Researcher: The target is acyl-coenzyme A thioesterase THEM4 from Acidobacteriota.

Target sequence: MATKTPARRRHAHGHDTHKIKMPKNTCFGCGKDNPDGMKLKFFIDEEQQQTVCHFRLTQKYQGPPGHAHGGIIATILDEAMGKVNKLRHVIALTKTMNVEYLKPVPLKQRLTAVGYEKSVEGRKHLNAAEIRNEAGEVLARCEGLFIAVDAEAMFKKYVR

Starting minibinder: QYSSGMTDEELLAKLLRRGLERAKEKNPEEARRSKDGKMSREAVYSALPKSELRIVRWFAQGQ

Backbone model:
Amino acid sequence: MATKTPARRRHAHGHDTHKIKMPKNTCFGCGKDNPDGMKLKFFIDEEQQQTVCHFRLTQKYQGPPGHAHGGIIATILDEAMGKVNKLRHVIALTKTMNVEYLKPVPLKQRLTAVGYEKSVEGRKHLNAAEIRNEAGEVLARCEGLFIAVDAEAMFKKYVR
Amino acid sequence: QYSSGMTDEELLAKLLRRGLERAKEKNPEEARRSKDGKMSREAVYSALPKSELRIVRWFAQGQ
């Protein structure tokens, strides 16, 4: 998390001259603006080239009794892998995922999701992720193929 | 298929669109001459606040 650019001191509470208005993020997995979403917060570790999220799952994410639904697990893994694309400064979309459910993922316990890059070939980004418990056991893992968006084409829609 | 990539795509598109709109307000003669509704990168980037421009430039690095 980078230190914010210093804001100019302003007169009185409520005196804001300019504030960044970000578009709303309603993604189910990480969107802060989705009231029904998971609001997963991933940190990007540039030094270790990993994405990391520490989290707990409440009862509403239950599949089997006391444990997370497989679809929720897949969502977490997809988010972990997708954040990896930020290390490359690319926007990429999930094309395929291969998920392995190794052990039940418990509710209400501290869990860690970690994402990392396996390989890049052209626009194809092969990423991986794991969910681990506090003991370091891998409870679930995934490999995913992501396809980079043609960002040049996006820019050319608006600029020369 | 909902992923962080789709959210970032929406963010970048919104920022570029906002920059274009502001560029046209600041440079009405260039806007009037534009045949395709686009503006120069310089005009669009100059019309964005620094924090938004930083995001746009961050994604431009991947190109």
């Amino acid at each position: 998390m980078a230190t914010k650019t210093p804001a100019r001191r302003r007169h009185a509470h409520g005196h804001d001259t300019h504030k960044i208005k970000m578009p709303k993020n309603t993604c189910f997995g990480c969107g802060k603006d989705n009231p029904d979403g998971m609001k997963l917060k991933f940190f990007i570790d540039e030094e270790q080239q990993q994405t990391v999220c520490h989290f707990r799952l409440t009862q509403k994410y239950q599949g089997p009794p006391g444990h997370a639904h497989g679809g929720i697990i897949a969502t977490i893994l997809d988010e972990a892998m997708g954040k990896v694309n930020k290390l490359r400064h690319v926007i990429a979309l999930t094309k395929t995922m291969n998920v392995e459910y190794l052990k039940p993922v418990p509710l209400k316990q501290r869990l860690t999701a970690v994402g990392y890059e396996k390989s890049v070939e052209g626009r194809k980004h092969l990423n991986a992720a794991e969910i681990r418990n506090e003991a370091g056991e891998v409870l679930a893992r995934c490999e995913g193929l992501f396809i980079a968006v043609d960002a040049e084409a996006m820019f050319k829609k608006y600029v020369r | 298929q909902y992923s962080s990539g789709m959210t970032d795509e929406e963010l970048l598109a919104k920022l570029l669109r906002r920059g274009l709109e502001r560029a046209k307000e600041k440079n009405p003669e260039e806007a009037r001459r534009s045949k395709d509704g686009k503006m120069s990168r310089e005009a669009v980037y100059s019309a964005l606040p620094k924090s938004e421009l930083r995001i746009v430039r961050w994604f431009a690095q991947g190109q």

Modeller: Every structure and outcome here is computed rather than measured.

Researcher: The first design is L12M+S51E+W58Y+F59L. In the binder, Leu12 rests against target Ile91, Met154 and Phe155, and Ser51 has no steady partner. Trp58 lies against target Lys86 and His89, hydrogen-bonding to the latter through backbone, and Phe59 meets target Ile91. Is it worth synthesizing for tighter binding?

Modeller: No, it is predicted to bind worse, so the start remains the working design. The variant cannot be placed reliably. Changing Leu12, Trp58 and Phe59 together may spoil the fit around target Ile91 and His89.

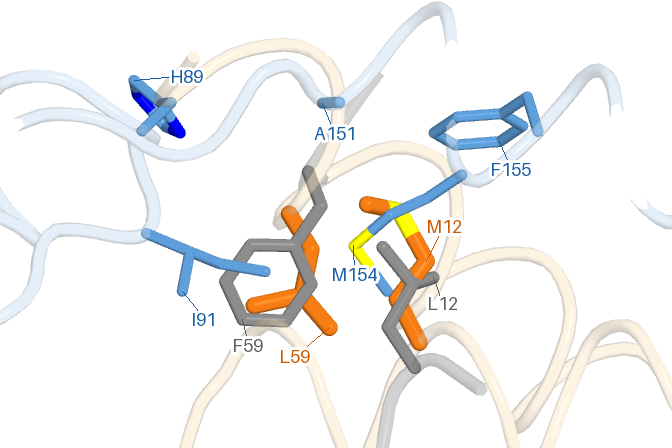
L12M and F59L overlaid on the earlier pose near target Ile91 and Phe155, with old side chains gray, new ones orange and target residues blue. Throughout, dashed lines are the polar contacts of just the one model drawn; the text follows the consensus of the predictions, so the two can differ.

Researcher: In L12D+A13V+L16K+Q63E, Leu12 changes again. Ala13 grazes target Met154 and Tyr158, Leu16 meets target Phe155 and Tyr158, and Gln63 meets target Ala151. Is my colleague right that this binds more poorly?

Modeller: Yes, the predictions side with your colleague, and no dependable pose emerges. Burying charges where leucines cover a greasy patch is probably costly, though these edits cannot be separated.

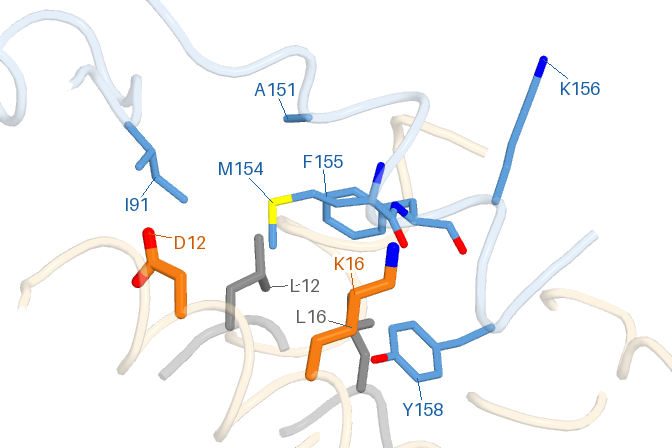
L16K and L12D overlaid on the earlier pose near target Met154, Phe155 and Tyr158.

Researcher: E9L+F59Y changes Glu9, in the first helix against target Met154, and Phe59, in the fourth against target Ile91. Does binding improve?

Modeller: Yes, predicted binding improves, and this becomes the working design. Leu9 reaches target Ile91, Val149 and Met154, while Tyr59 spans target His89, Val90 and Ile91. Leucine likely suits that nonpolar surface better than a carboxylate, and tyrosine keeps the ring while extending its reach. Either edit could be responsible.

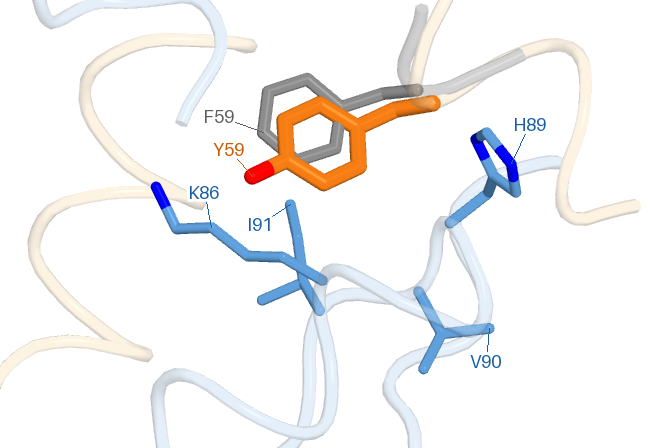
F59Y beside target Lys86, His89, Val90 and Ile91.

Researcher: W58Y+Y59L alters that new tyrosine and Trp58, which hydrogen-bonds to the backbone of target Lys86 and also holds target His89. Better, worse or tie?

Modeller: Far worse, as modelled, with the binding position left uncertain. Both side chains shrink, and position 59 loses its ring, which may leave this target loop poorly covered.

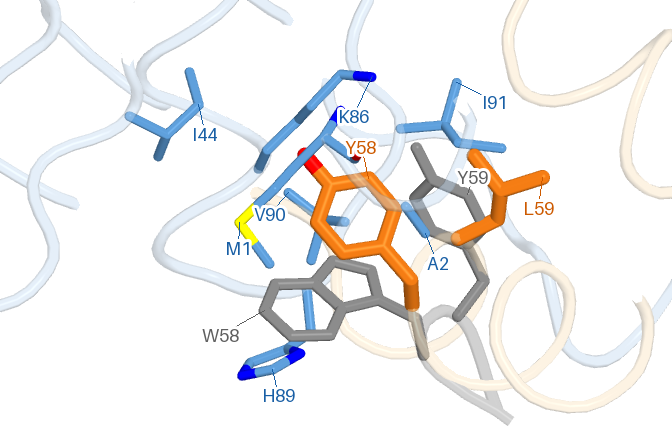
Y59L and W58Y overlaid on the earlier pose near target Lys86, His89 and Ile91.

Researcher: In S3G+Y45R, Ser3, near the binder's N-terminus, only brushes target Asp78, and Tyr45 in the third helix brushes target Phe155. Does this make the binder stickier?

Modeller: No, less sticky in the prediction. Gly3 skims target Asp78 and Thr94, and Arg45 finds no lasting partner, although binder Tyr59 gains a hydrogen bond to target Lys86. These small shifts don't explain the decline.

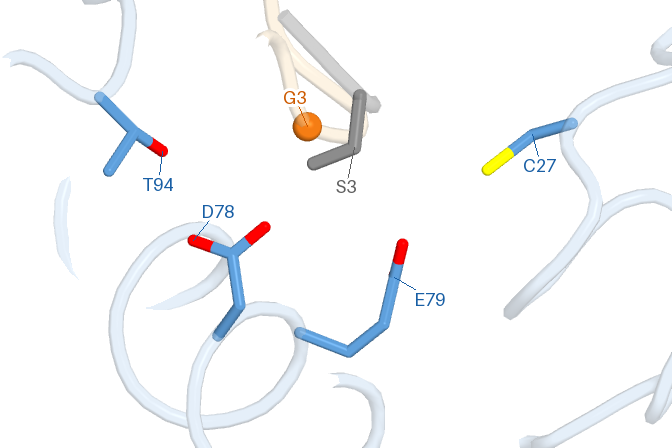
S3G near target Asp78, Glu79 and Thr94.

Researcher: P49G replaces a loop proline that has no stable contact with the target. Claim: it is a better binder. Agree or disagree?

Modeller: Agree, it is predicted to bind better, and the edit is kept. Gly49 has no stable contact either, so the interface offers no explanation. Perhaps a freer backbone lets the fourth helix settle more favorably.

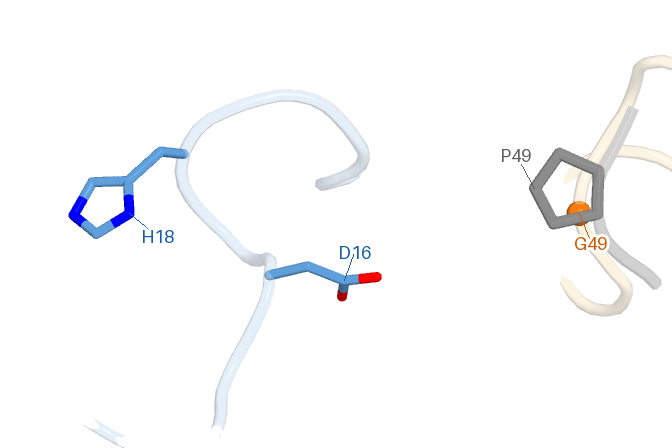
P49G with target Asp16 and His18.

Researcher: In L16M+V44I, Leu16 currently touches target Met154, Phe155 and Tyr158, and Val44 in the third helix touches target Val159. Is this worth making?

Modeller: Likely yes: computed binding is stronger, and both edits join the working design. Met16 keeps the same partners, and Ile44 adds target Tyr158. Binder Lys38 also reaches target Val159, and binder Met39 gains a backbone hydrogen bond with target Tyr158. Together, flexible methionine and the larger isoleucine may cradle the target's tail more snugly.

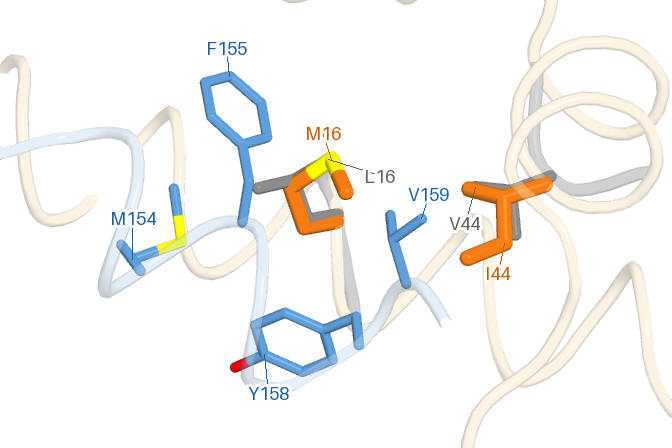
L16M and V44I around target Met154, Phe155, Tyr158 and Val159.

Researcher: Consider L9W+A13P+E52V+W58L. Leu9 sits on target Ile91 and Val149, Ala13 grazes target Met154 and Tyr158, Glu52 grazes target Ile20 and Met22, and Trp58 holds target Lys86 and His89. My colleague expects weaker binding. Do you?

Modeller: Yes, much weaker in the prediction, with no trustworthy pose. Proline could kink the first helix, tryptophan could crowd position 9, and Leu58 has no side-chain hydrogen-bond donor. Any of these might contribute.

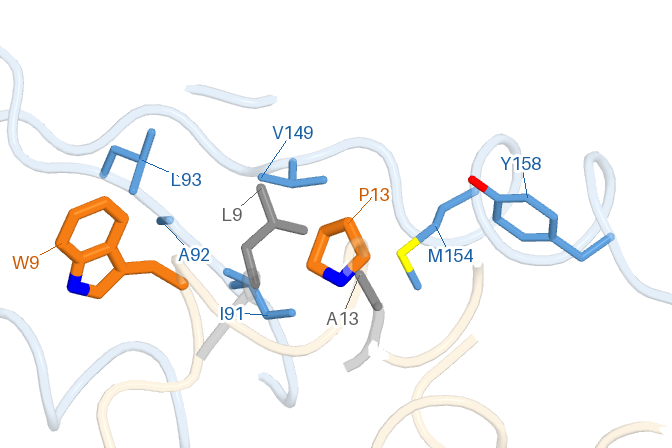
L9W and A13P near target Ile91, Val149 and Met154.

Researcher: In S3G+M6L+M16Y+M39Q, Ser3 skims target Asp78 and Ala92 to Thr94, and Met6 rests on target Leu93. Met16 meets target Met154, Phe155 and Tyr158, while Met39 pairs backbone to backbone with target Tyr158 and Arg160. Is binding improved?

Modeller: No, modelled binding declines sharply. Leu6 and Gln39 keep their contacts, and binder Tyr2 gains backbone bonding to target Thr94. But Tyr16 trades target Met154 for Val159, and binder Val56 and Ala60 lose target Phe155. The bulky ring may disrupt the fit there, though it isn't tested alone.

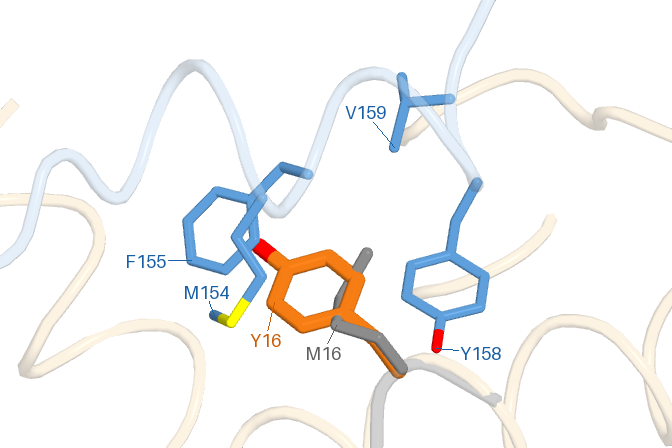
M16Y among target Met154, Phe155, Tyr158 and Val159.

Researcher: L15Y+K38W+W58S+Y59V changes the aromatic pair at target His89, along with Leu15, against target Met22 and Pro23. Lys38, in a loop, runs along target Lys157 to Arg160, hydrogen-bonding to Arg160 and the Lys156 backbone. How would you tag it?

Modeller: Worse by a wide computed margin, and its placement is unresolved. Losing both rings is a plausible cause, but the added bulk at 15 and 38 could matter too.

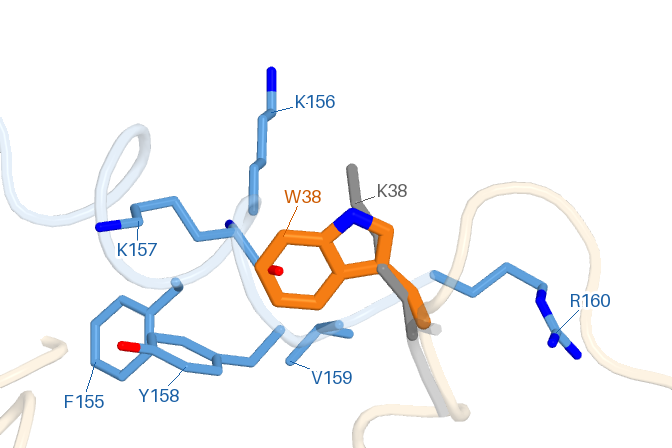
K38W overlaid on the earlier pose beside target Lys156 to Arg160.

Researcher: In R17I+N27F, Arg17 leans on target Tyr158, and Asn27 is a loop residue without a regular partner. Stickier?

Modeller: No, it is expected to be less sticky. Ile17 still meets target Tyr158, Phe27 finds no partner, and binder Val56 loses target Phe155. The added hydrophobicity seems to buy nothing, and arginine may suit the tyrosine ring better.

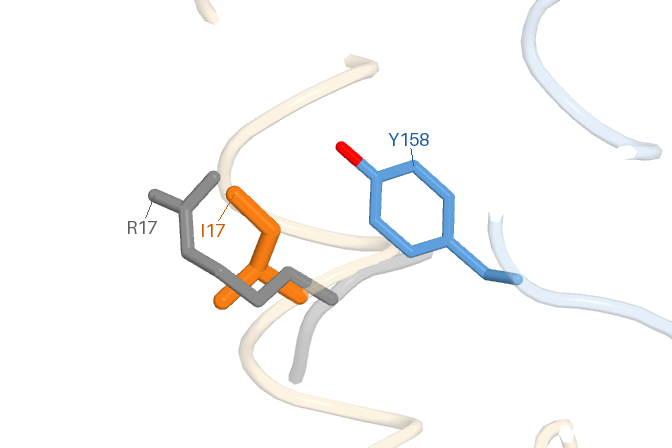
R17I beside target Tyr158.

Researcher: S34D changes a loop serine that hydrogen-bonds to target Arg160. Would you agree that it binds better?

Modeller: I disagree; predicted binding is about equal, and Ser34 stays. Asp34 only grazes target Arg160, binder Lys38 loses its backbone bond to that arginine, and binder Val56 loses target Phe155. An opposite charge nearby does not guarantee a salt bridge.

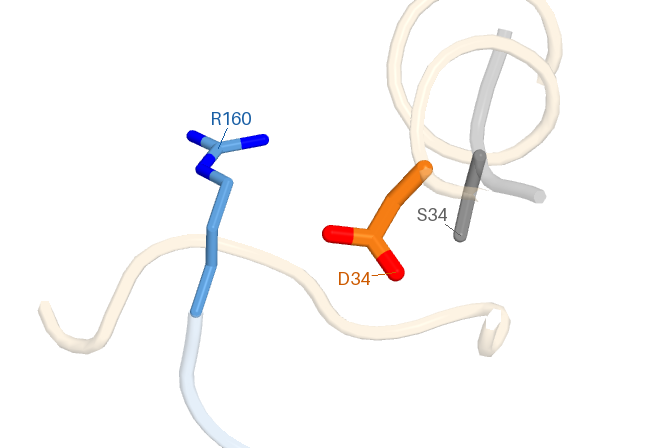
S34D beside target Arg160.

Researcher: E25A changes a first-helix glutamate with no consistent target contact. Is it worth synthesizing?

Modeller: Probably not; computed binding looks unchanged, so Glu25 stays. Ala25 also makes no consistent contact, which suggests the position lies outside the interface.

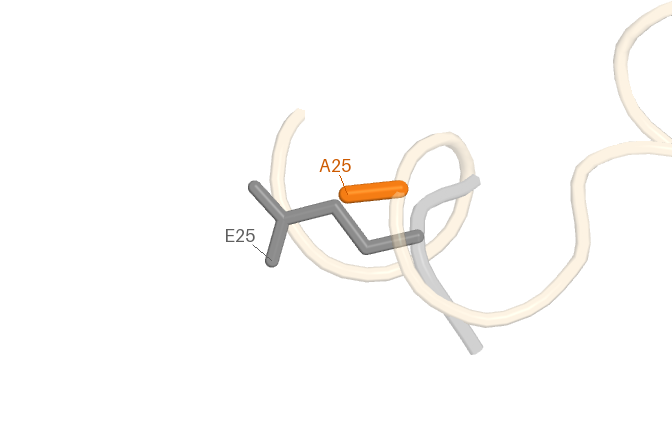
E25A, with no target residue close enough to draw.

Researcher: In L11M+K24R+K50R+Q63R, Leu11 touches target Pro23, and neither lysine engages the target steadily. Terminal Gln63 lies against target Ala151, Glu152 and Phe155, hydrogen-bonding to the backbone of the first two. Is my colleague right to expect poorer binding?

Modeller: No, it is predicted to bind more strongly and becomes the working design. Met11 keeps target Pro23, Arg24 and Arg50 stay unengaged, and Arg63 keeps its neighbors without those hydrogen bonds. Binder Tyr59 bonds to target Lys86, while binder Leu20 and Arg41 lose target Tyr158 and Val159, respectively. Arg63 may favor acidic target Glu152, but no salt bridge appears and no single edit earns the credit.

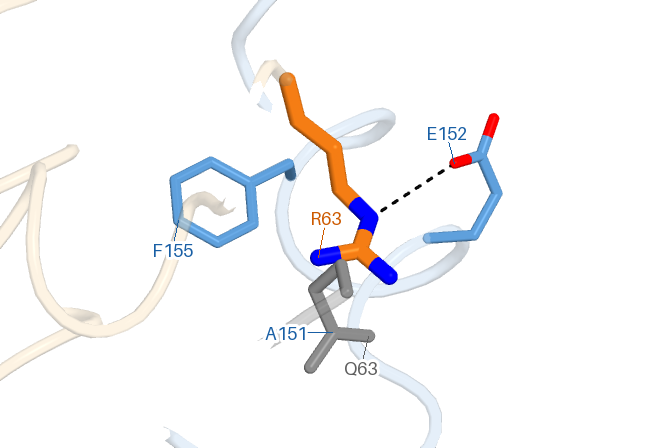
Q63R near target Ala151, Glu152 and Phe155, with the old binder overlaid on the new pose.

Researcher: In D8W+K14F+L15M+A60H, Asp8 forms a salt bridge with target Lys86 and touches target Ile91. Lys14 and Leu15 flank target Pro23, Leu15 also meets target Met22, and Ala60 faces target Phe155. Does this improve on the working design?

Modeller: No, predicted binding falls steeply. His60 gains a hydrogen bond to target Glu152, but the pose shifts and Trp8, Phe14 and Met15 all disengage. Binder Ser4, Thr7 and Met11 lose target Glu79, Cys27 and Pro23, respectively. Swapping the salt bridge for bulk may help dislodge that end of the first helix.

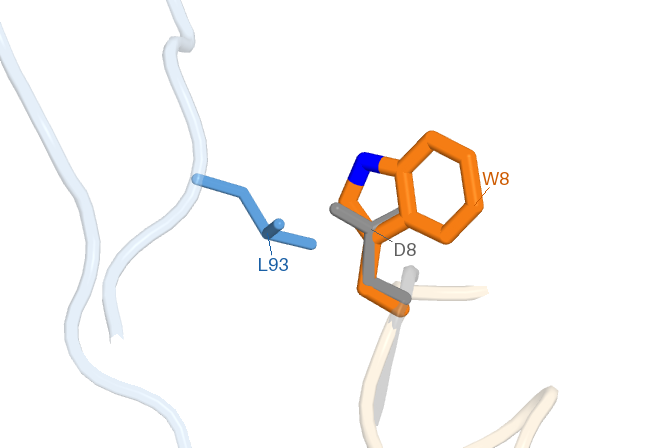
D8W near target Leu93, with the old binder overlaid on the new pose.

Researcher: W58E+A60V changes Trp58, at target Lys86 and His89, and Ala60, against target Phe155. Better, worse or tie?

Modeller: Much worse, by prediction. Glu58 touches only target His89, without the hydrogen bonds. Val60 keeps target Phe155, but binder Leu12 loses it, and binder Leu9 loses target Ile91. Glutamate probably cannot replace the broad indole ring, and branched valine may also fit the helix poorly.

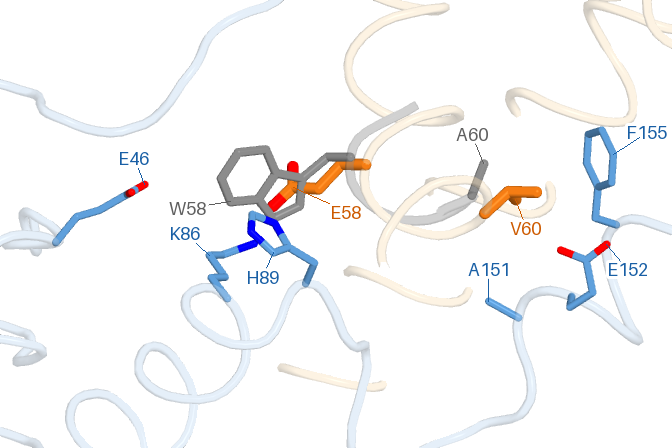
W58E and A60V near target Lys86, His89 and Phe155.

Researcher: In A13V+R41Y, Ala13 only brushes target Tyr158, and Arg41 in the third helix brushes target Val159. Does this make it stickier?

Modeller: No, less sticky as modelled. Val13 reaches target Met154 and Tyr41 meets target Phe155 and Val159, yet binder Val56 loses target Phe155. The new bulk may be displacing an existing fit.

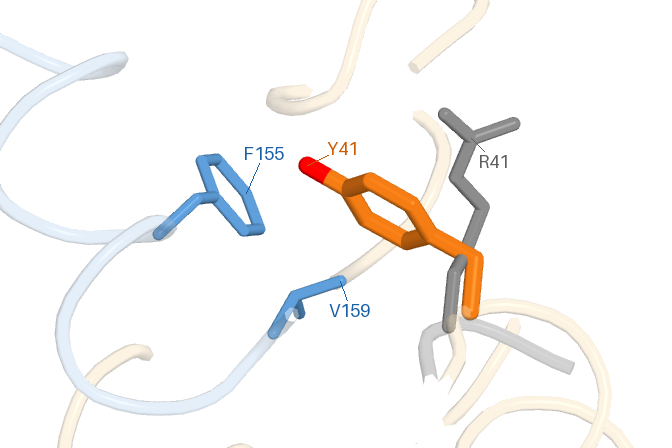
R41Y beside target Phe155 and Val159.

Researcher: Y59Q replaces the tyrosine that covers target His89, Val90 and Ile91 and hydrogen-bonds to target Lys86. Claim: this binds better. Agree?

Modeller: Disagree; it is predicted to bind far worse, with no reliable pose. This edit stands alone, so the loss belongs to position 59. Glutamine can hydrogen-bond too, which suggests the aromatic ring is what matters.

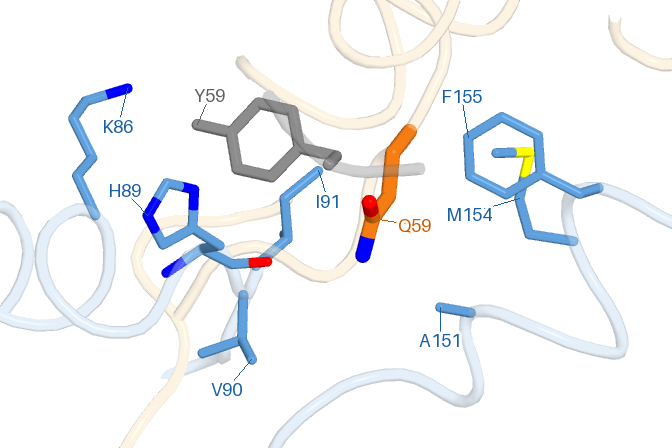
Y59Q overlaid on the earlier pose near target Lys86, His89, Val90 and Ile91.

Researcher: Which design is best overall?

Modeller: The one carrying E9L+L11M+L16M+K24R+V44I+P49G+K50R+F59Y+Q63R. It is predicted to bind far better than the start, with a confidently modelled interface.

Final sequence: QYSSGMTDLEMLAKLMRRGLERAREKNPEEARRSKDGKMSREAIYSALGRSELRIVRWYAQGR

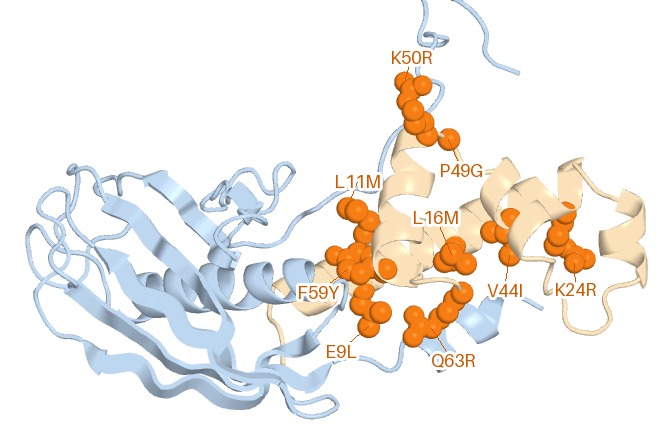
The final complex, with the target pale blue, the binder pale orange and side chains that differ from the start as orange spheres.

Researcher: What does this target want from a binder?

Modeller: The predictions favor aromatic cover for target Lys86 and His89 to Ile91, from binder Trp58 and Tyr59. The evidence is clearest for Tyr59; every design replacing Trp58 fares worse, but always with other edits present.

They also favor medium-sized nonpolar side chains, binder Leu9, Leu12, Met16 and Ile44, across target Ile91, Val149, Met154, Phe155, Tyr158 and Val159. Binder Val56 and a small Ala60 complete the fit around target Phe155, and binder Met11 and Leu15 cover target Pro23. At the edges, the best model keeps binder Asp8 paired with target Lys86, and binder Lys38 and Met39 bonded to the backbone of the target's tail.

The predictions argue against losing the aromatic pair, putting charges on the nonpolar patch, placing proline inside the first helix, or crowding target Phe155 with large rings, though these warnings mostly rest on combined edits.